Researcher: The target is a putative quinol monooxygenase from Acidocella sp.

Target sequence: MAQSEQIHVFAILIAQPGKEQILRDALLAMIEPTKKEPGCISYMIHQDQKNPAAFYFFEIYKDQAATDFHMGSPYLAALVDEVGPILTAPPVIAQTKLIGGS

Starting nanobody binder, numbered sequentially: QVQLVESGGGLVQTGDSLRLSCAASGRTDSINVMGWFRQAPGKERELVAAINWSGDETYYADFAKGRFTISRDNAKNMLYLRMSSLKPEDTAVYYCAARVLSLRNRRLIVEKYWGQGTQVTVSS

Predicted complex (target, then binder):
Amino acid sequence: MAQSEQIHVFAILIAQPGKEQILRDALLAMIEPTKKEPGCISYMIHQDQKNPAAFYFFEIYKDQAATDFHMGSPYLAALVDEVGPILTAPPVIAQTKLIGGS
Amino acid sequence: QVQLVESGGGLVQTGDSLRLSCAASGRTDSINVMGWFRQAPGKERELVAAINWSGDETYYADFAKGRFTISRDNAKNMLYLRMSSLKPEDTAVYYCAARVLSLRNRRLIVEKYWGQGTQVTVSS
């Protein structure tokens, strides 16, 4: 297989008790600006079915430069400032390469 | 470590323009976002504008839209703020800021660096 340049990003954010809806609304607002990024291929946000405070991201960027672009965006910085105080812990983020699948 | 030094502040009159500069040094390759904040006497520090350090994406506070322009020159590690149509309410100390987002054990670490500030005073 040719080496893919794509970066698959997984992230986890967990709201403090009573902050679930506030976090949800803030995270959903990221979709519009992120989908306008030239290198963003996919930007999906999921809520855990059993723990409504837990949110999972699956994001795909065309290469590392596109990933760095997203990480440096002012609207991501604003999100982090807004939601940081209502999270149980700093977000978990993993930048990954696809190594297999069907 | 990132060090930030502002310059270009001063006393101007209502309607004037002014350009602020910020020189960044140190680990500038690790910067994700740079921006300008301001703090008027008796008020909290507030964001004025920010720019993606890897591209030209920008963000402006509502009071700055249409009057202020943020820009950068990464070859010189310089951040700029051009302010036009200045008003007395723009009087404040303006701070250059840099944000580094990094991962430690896959947890997001946010580091913020600040300059010393430069005074802008807009008279009637």

Modeller: Every structure and outcome here is a computed prediction, with no binding measurements behind it.

Researcher: The first trial is Arg106Asn, in the binder's CDR3. Arg106 forms a backbone-to-backbone hydrogen bond with target Ile93. Would this edit mature affinity?

Modeller: Yes, predicted affinity improves, and this design becomes the reference, the best so far. Asn106 keeps the bond, while binder Arg99 loses its hydrogen bond to the backbone of target Ala77. These contacts don't explain the gain.

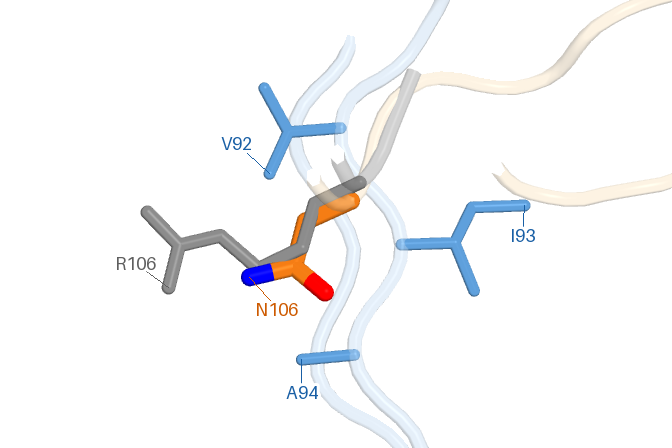
Arg106Asn beside target Val92, Ile93 and Ala94, with the old side chain gray, the new one orange and the target blue. Throughout, dashed lines are the polar contacts of just the one model drawn; the text follows the consensus of the predictions, so the two can differ.

Researcher: Next is Ser54Gln+Leu108His. Ser54 in CDR2 grazes target Asp68. Leu108 in CDR3 packs against target Val80, Pro91 and Ile93 and bonds to Pro91 through the backbone. Does the pair reduce binding?

Modeller: Yes, predicted binding falls. Gln54 has no stable contact, and His108 trades leucine's contacts for target Met71. Binder Asn52 loses its hydrogen bonds, and framework Phe37 and Leu47 now reach the target. Polar histidine may suit the hydrophobic patch poorly, though either edit could be responsible.

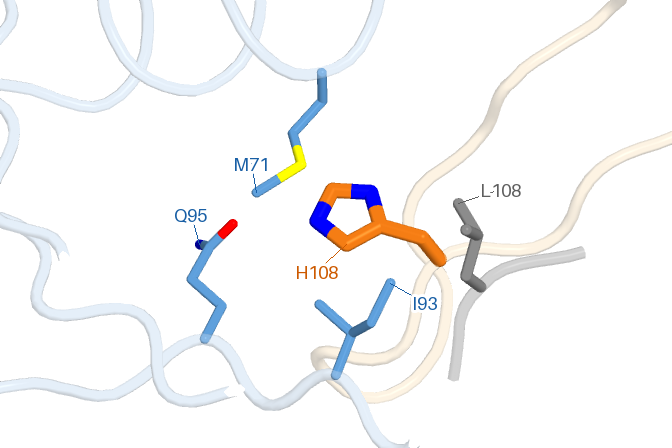
Leu108His near target Met71, Ile93 and Gln95, with the old binder laid onto the new pose.

Researcher: Asn52 in CDR2 hydrogen-bonds to the backbone of target Phe69 and Gly72 and rests on Gly72. Arg107 in CDR3 bonds to target Pro90's backbone and touches Val92. With Asn52Gln+Arg107Trp, would binding get stronger?

Modeller: No, it is predicted to weaken sharply, with no reliable placement of the binder. The longer glutamine may crowd the target's backbone, or tryptophan may be too bulky.

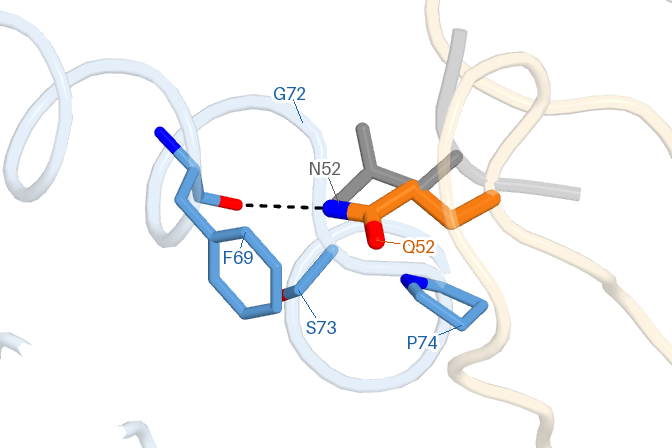
Asn52Gln beside target Phe69, Gly72, Ser73 and Pro74.

Researcher: In CDR3, Arg99 touches target Ala77 and forms a salt bridge with Asp81, while Leu103 lies against target Ile93. After Arg99Gln+Leu103Arg, does binding go down?

Modeller: Yes, steeply in the prediction, and the binding mode becomes uncertain. The pair removes a charge that complements target Asp81 and adds one beside a hydrophobic residue. Either could be costly.

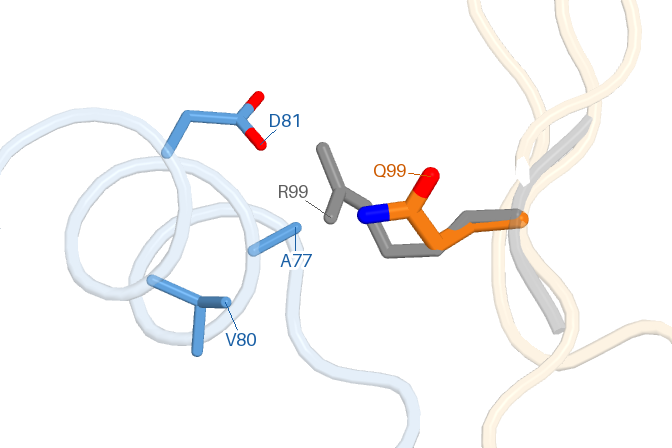
Arg99Gln near target Ala77, Val80 and Asp81, with the variant laid onto the earlier pose.

Researcher: Ala50 in CDR2 sits against target Pro74. Would Ala50Val count as affinity maturation?

Modeller: No, it badly erodes predicted affinity, leaving no dependable pose. There is probably too little room beside that proline for a branched side chain.

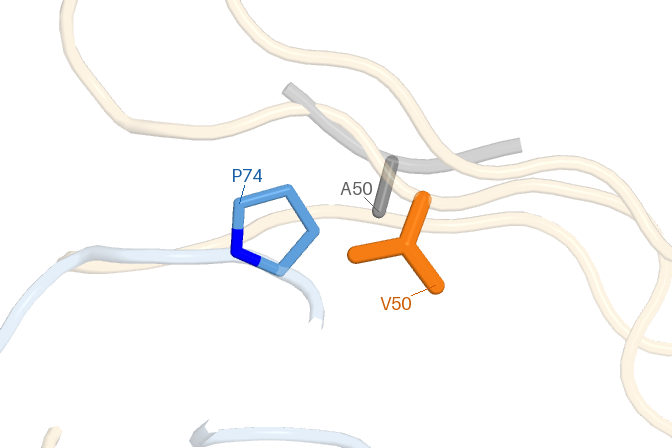
Ala50Val beside target Pro74.

Researcher: Ala50Thr+Leu101Glu changes that same Pro74 neighbour, plus a CDR3 leucine touching target Met71. Does it reduce binding?

Modeller: Yes, predicted binding drops heavily, and no convincing complex forms. Threonine branches like valine, and glutamate puts a charge at a nonpolar contact, so both are suspects.

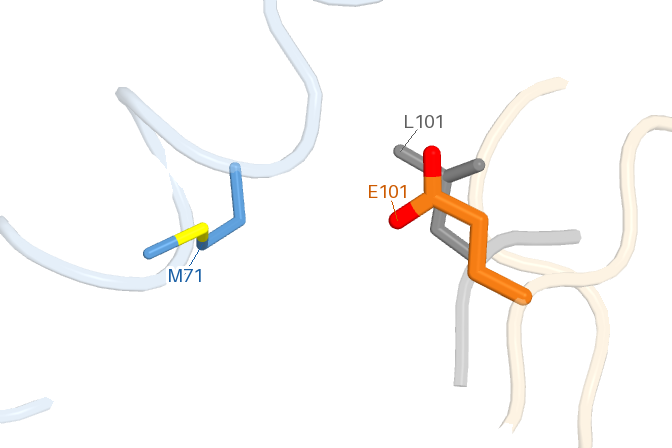
Leu101Glu beside target Met71.

Researcher: If the binder carried just Arg99Asn, replacing the arginine that meets target Ala77 and Asp81, would it bind more strongly?

Modeller: No, it is expected to bind far more weakly, and its position is unresolved. Asparagine is short and neutral, so this single edit suggests that the salt bridge matters.

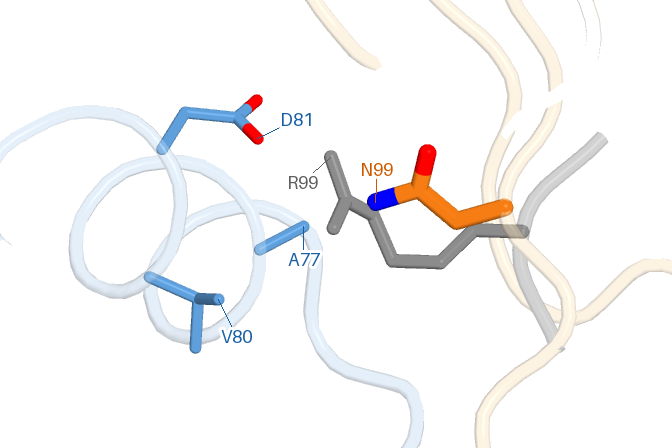
Arg99Asn near target Ala77, Val80 and Asp81.

Researcher: Now Asn52Ser+Glu57Leu, both in CDR2. Asn52 bonds to the backbone of target Phe69 and Gly72, and Glu57 lies across target Phe69, Ser73, Pro74 and Tyr75. Does binding go down?

Modeller: No, predicted binding goes up, and both edits enter the reference. Ser52 only brushes target Gly72 and Pro74, while Leu57 keeps glutamate's partners. Binder Val33 gains target Ala77, which Arg99 leaves, and Ala50 lets go of Pro74. Leucine plausibly suits this ring-rich surface better than a charge, though serine may contribute too.

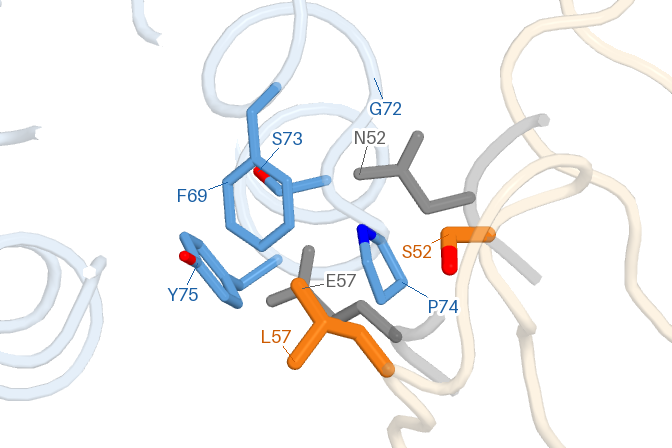
Asn52Ser+Glu57Leu against target Phe69, Gly72, Ser73, Pro74 and Tyr75.

Researcher: Val33 in CDR1 packs against target Gly72, Pro74 and Ala77. Asn106 has its backbone bond to target Ile93 and touches Ala94. Is Val33His+Asn106Met an affinity-maturing change?

Modeller: No, modelled affinity is much lower, with no trustworthy pose. Histidine may be too large for valine's close fit against the helix, but methionine could share the blame.

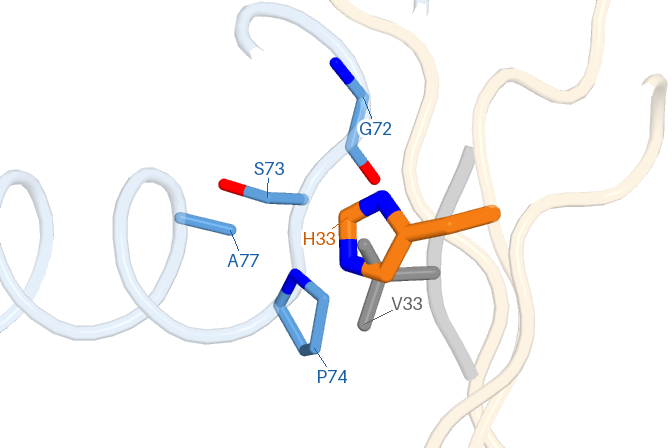
Val33His beside target Gly72, Ser73, Pro74 and Ala77.

Researcher: Ile51 in CDR2 scarcely reaches target Pro74. Arg107 contacts target Pro90 and Val92 and bonds to Pro90's backbone. Does Ile51Asp+Arg107Lys reduce binding?

Modeller: Yes, greatly, according to the prediction. Asp51 stays marginal, and Lys107 retains only target Val92. Losing Pro90 may hurt. Also, this isoleucine usually faces a nanobody's core, where a charge could disturb the fold.

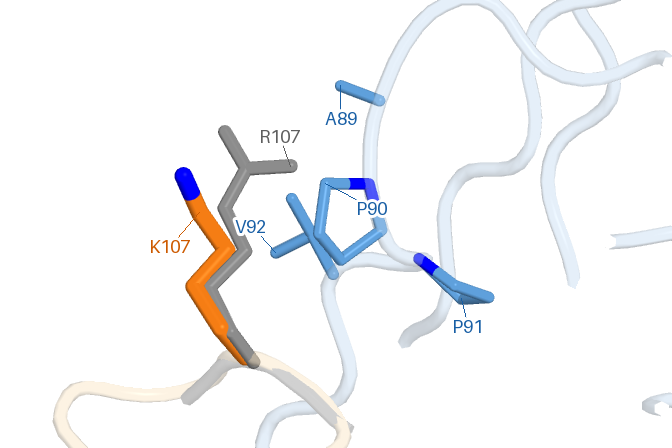
Arg107Lys beside target Ala89, Pro90, Pro91 and Val92.

Researcher: In the reference, Leu101 now touches target Leu76, and Arg107 still holds target Pro90 and Val92. Would Leu101Tyr+Arg107Phe make binding stronger?

Modeller: Yes, it is predicted to strengthen, making this the new reference. Tyr101 rests on target Ala77, and Phe107 covers Pro90 and Val92 without arginine's hydrogen bond. Binder Tyr59 also gains target Tyr75. Aromatic rings probably pack well on these nonpolar surfaces, though neither edit can be credited alone.

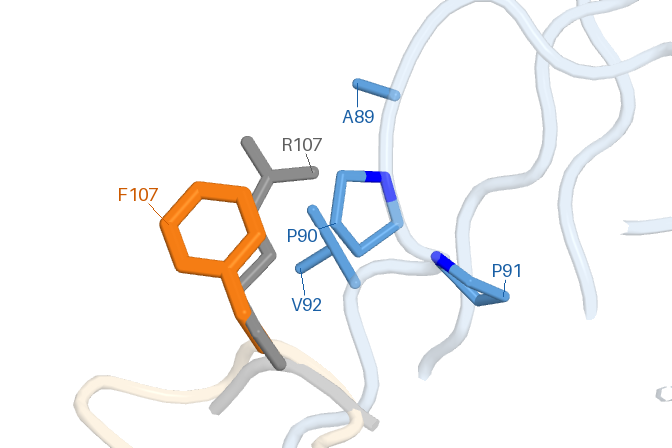
Arg107Phe beside target Ala89, Pro90, Pro91 and Val92.

Researcher: Leu108 nestles among target Val80, Pro91 and Ile93, with its backbone bond to Pro91. After Leu108Val, does binding drop?

Modeller: Yes, the predicted drop is large, and the binder finds no clear position. Valine is hydrophobic too, but is probably too short, or branches too near the backbone, to fill the site.

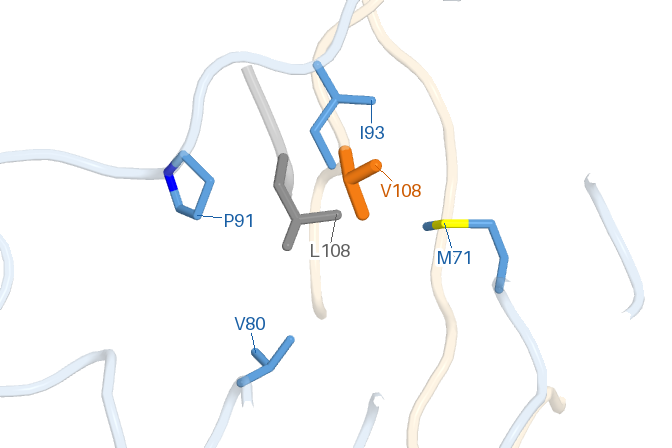
Leu108Val near target Met71, Val80, Pro91 and Ile93, with the variant laid onto the earlier pose.

Researcher: Leu103 touches target Ile93, while Asn106 bonds to its backbone and packs against both it and Ala94. Would Leu103His+Asn106Tyr mature affinity?

Modeller: No, computed affinity falls a long way, and the pose is unreliable. Histidine makes a hydrophobic contact more polar, and tyrosine may crowd the target's strand. Their effects can't be separated.

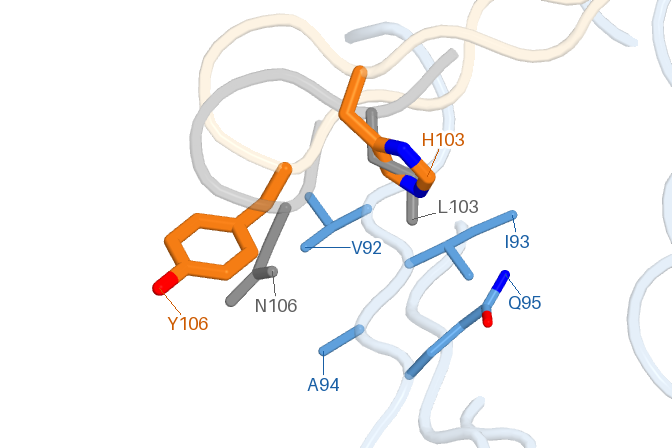
Leu103His+Asn106Tyr along target Val92, Ile93, Ala94 and Gln95.

Researcher: Does Leu108Phe, at the leucine facing target Val80, Pro91 and Ile93, reduce binding?

Modeller: Yes, predicted binding is much weaker. Phe108 keeps Pro91, Ile93 and the backbone bond, but swaps Val80 for target Met71. Binder Arg99 and Ile109 gain contacts, while Val33, Tyr101 and Leu103 lose their hold on target Pro74, Ala77 and Ile93, respectively. The larger ring seems to push the interface out of alignment.

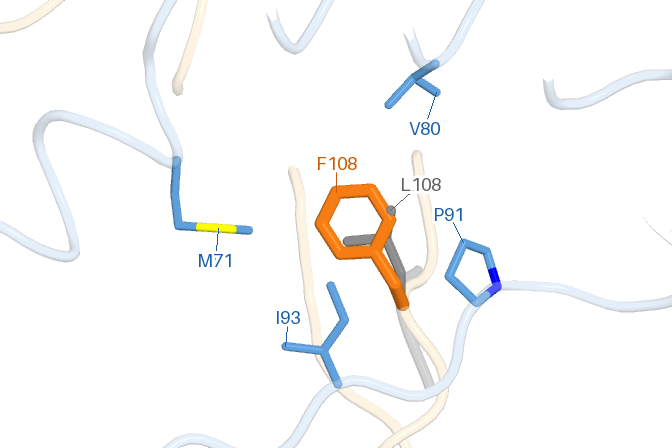
Leu108Phe among target Met71, Val80, Pro91 and Ile93.

Researcher: Asn106 meets target Ile93 and Ala94 and makes that backbone bond. With Asn106Gly, would binding get stronger?

Modeller: No, it is expected to weaken greatly. The bond survives, but the packing disappears. Glycine may also leave the loop too flexible to pair well with the strand.

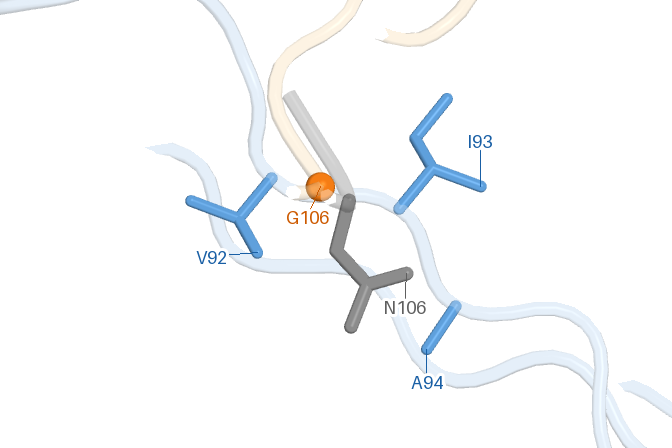
Asn106Gly beside target Val92, Ile93 and Ala94.

Researcher: Leu57 now lies on target Phe69, Pro74 and Tyr75. Does binding go down after Leu57Ile?

Modeller: No, predicted binding stays about level, and the reference keeps leucine. Ile57 touches the same residues, suggesting that this patch accepts either hydrophobic shape.

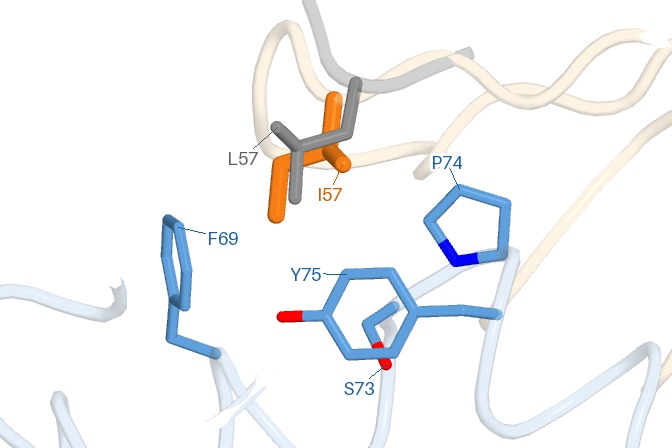
Leu57Ile against target Phe69, Ser73, Pro74 and Tyr75.

Researcher: Ser52 skims target Gly72 and Pro74, near Leu57 on its patch of rings. Would Ser52Asp+Leu57Ser be affinity-maturing?

Modeller: No, it severely erodes predicted affinity, and no credible pose remains. Aspartate may be repelled by the target's backbone carbonyls, and serine would cover little of the patch. Either could account for it.

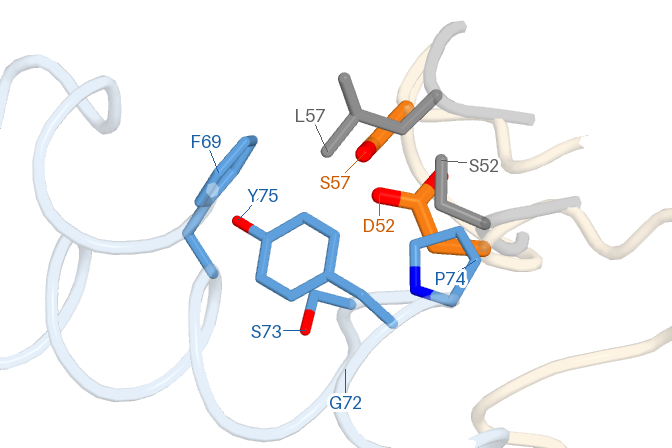
Ser52Asp+Leu57Ser near target Phe69, Gly72, Ser73, Pro74 and Tyr75.

Researcher: Does Leu103Val, at the leucine packed against target Ile93, reduce binding?

Modeller: Yes, the prediction is weaker binding. Val103 hardly reaches Ile93, and binder Val33, Tyr59 and Asn106 lose target Pro74, Tyr75 and Ala94, respectively. Leucine's extra length probably helps seat the loop.

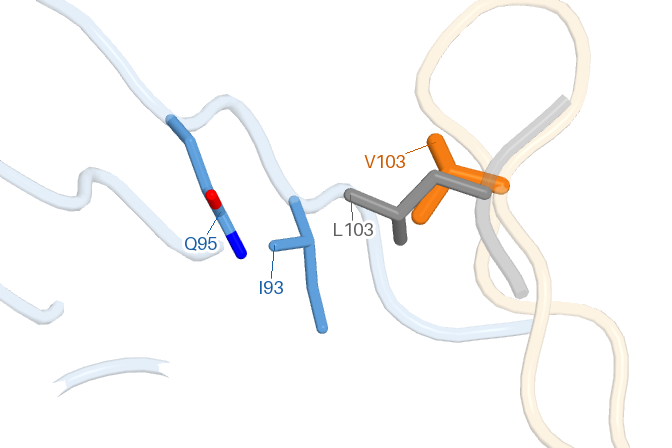
Leu103Val near target Ile93 and Gln95.

Researcher: If the binder carried Leu108Ile, where leucine contacts target Val80, Pro91 and Ile93, would it bind more strongly?

Modeller: No, predicted binding is far weaker, with no settled pose. Isoleucine matches leucine in size and hydrophobicity, so the site appears to depend on where the side chain branches.

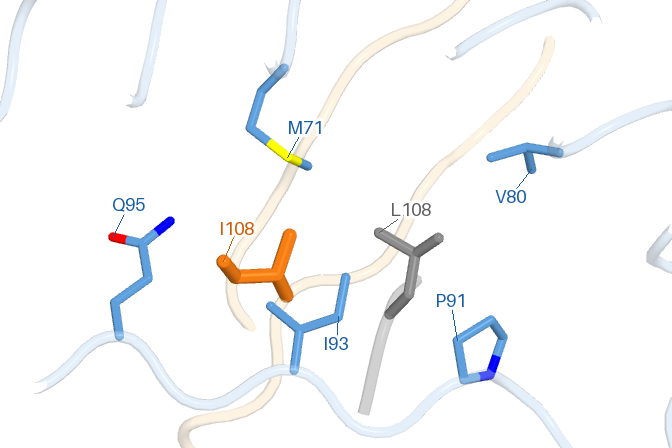
Leu108Ile near target Met71, Val80, Pro91, Ile93 and Gln95, with the variant laid onto the earlier pose.

Researcher: Which design is best overall?

Modeller: The reference carrying Asn52Ser+Glu57Leu+Leu101Tyr+Arg106Asn+Arg107Phe. It is predicted to bind far better than the start, with moderate confidence in its interface.

Final sequence: QVQLVESGGGLVQTGDSLRLSCAASGRTDSINVMGWFRQAPGKERELVAAISWSGDLTYYADFAKGRFTISRDNAKNMLYLRMSSLKPEDTAVYYCAARVYSLRNNFLIVEKYWGQGTQVTVSS

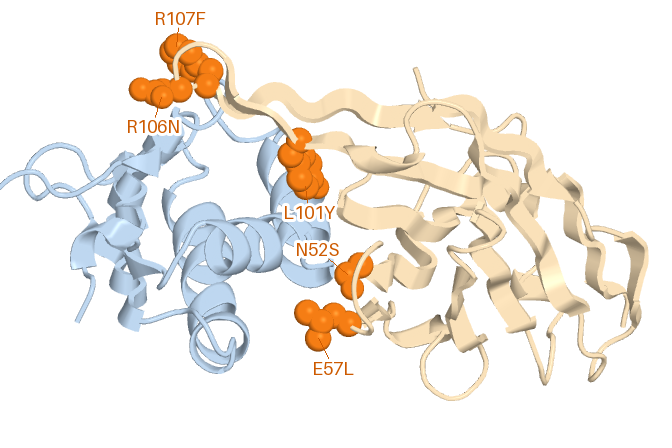
The whole final complex, with the target pale blue, the binder pale orange and side chains that differ from the start as orange spheres.

Researcher: What does this target want from a binder?

Modeller: The predictions favor well-fitted, mostly nonpolar contacts on two surfaces. On the target's helical face, they favor binder Val33 against Gly72, Pro74 and Ala77, leucine or isoleucine at 57 on Phe69, Pro74 and Tyr75, and Tyr59 alongside. Binder Arg99 supplies the salt bridge to target Asp81, and position 50 does best small.

Along target Pro90 to Ala94, they favor backbone hydrogen bonds from binder Asn106 and Leu108, with Leu103 reaching target Ile93. Position 108 looks especially selective, since even close relatives of leucine fare badly. Binder Tyr101 and Phe107 are favored as a pair, as is Ser52 together with Leu57.

The predictions argue against branching at binder position 50, losing the long, charged side chain at 99, shortening 103, putting glycine at 106 or reshaping 108. New charges at nonpolar contacts also look unfavorable, although that evidence comes only from paired edits.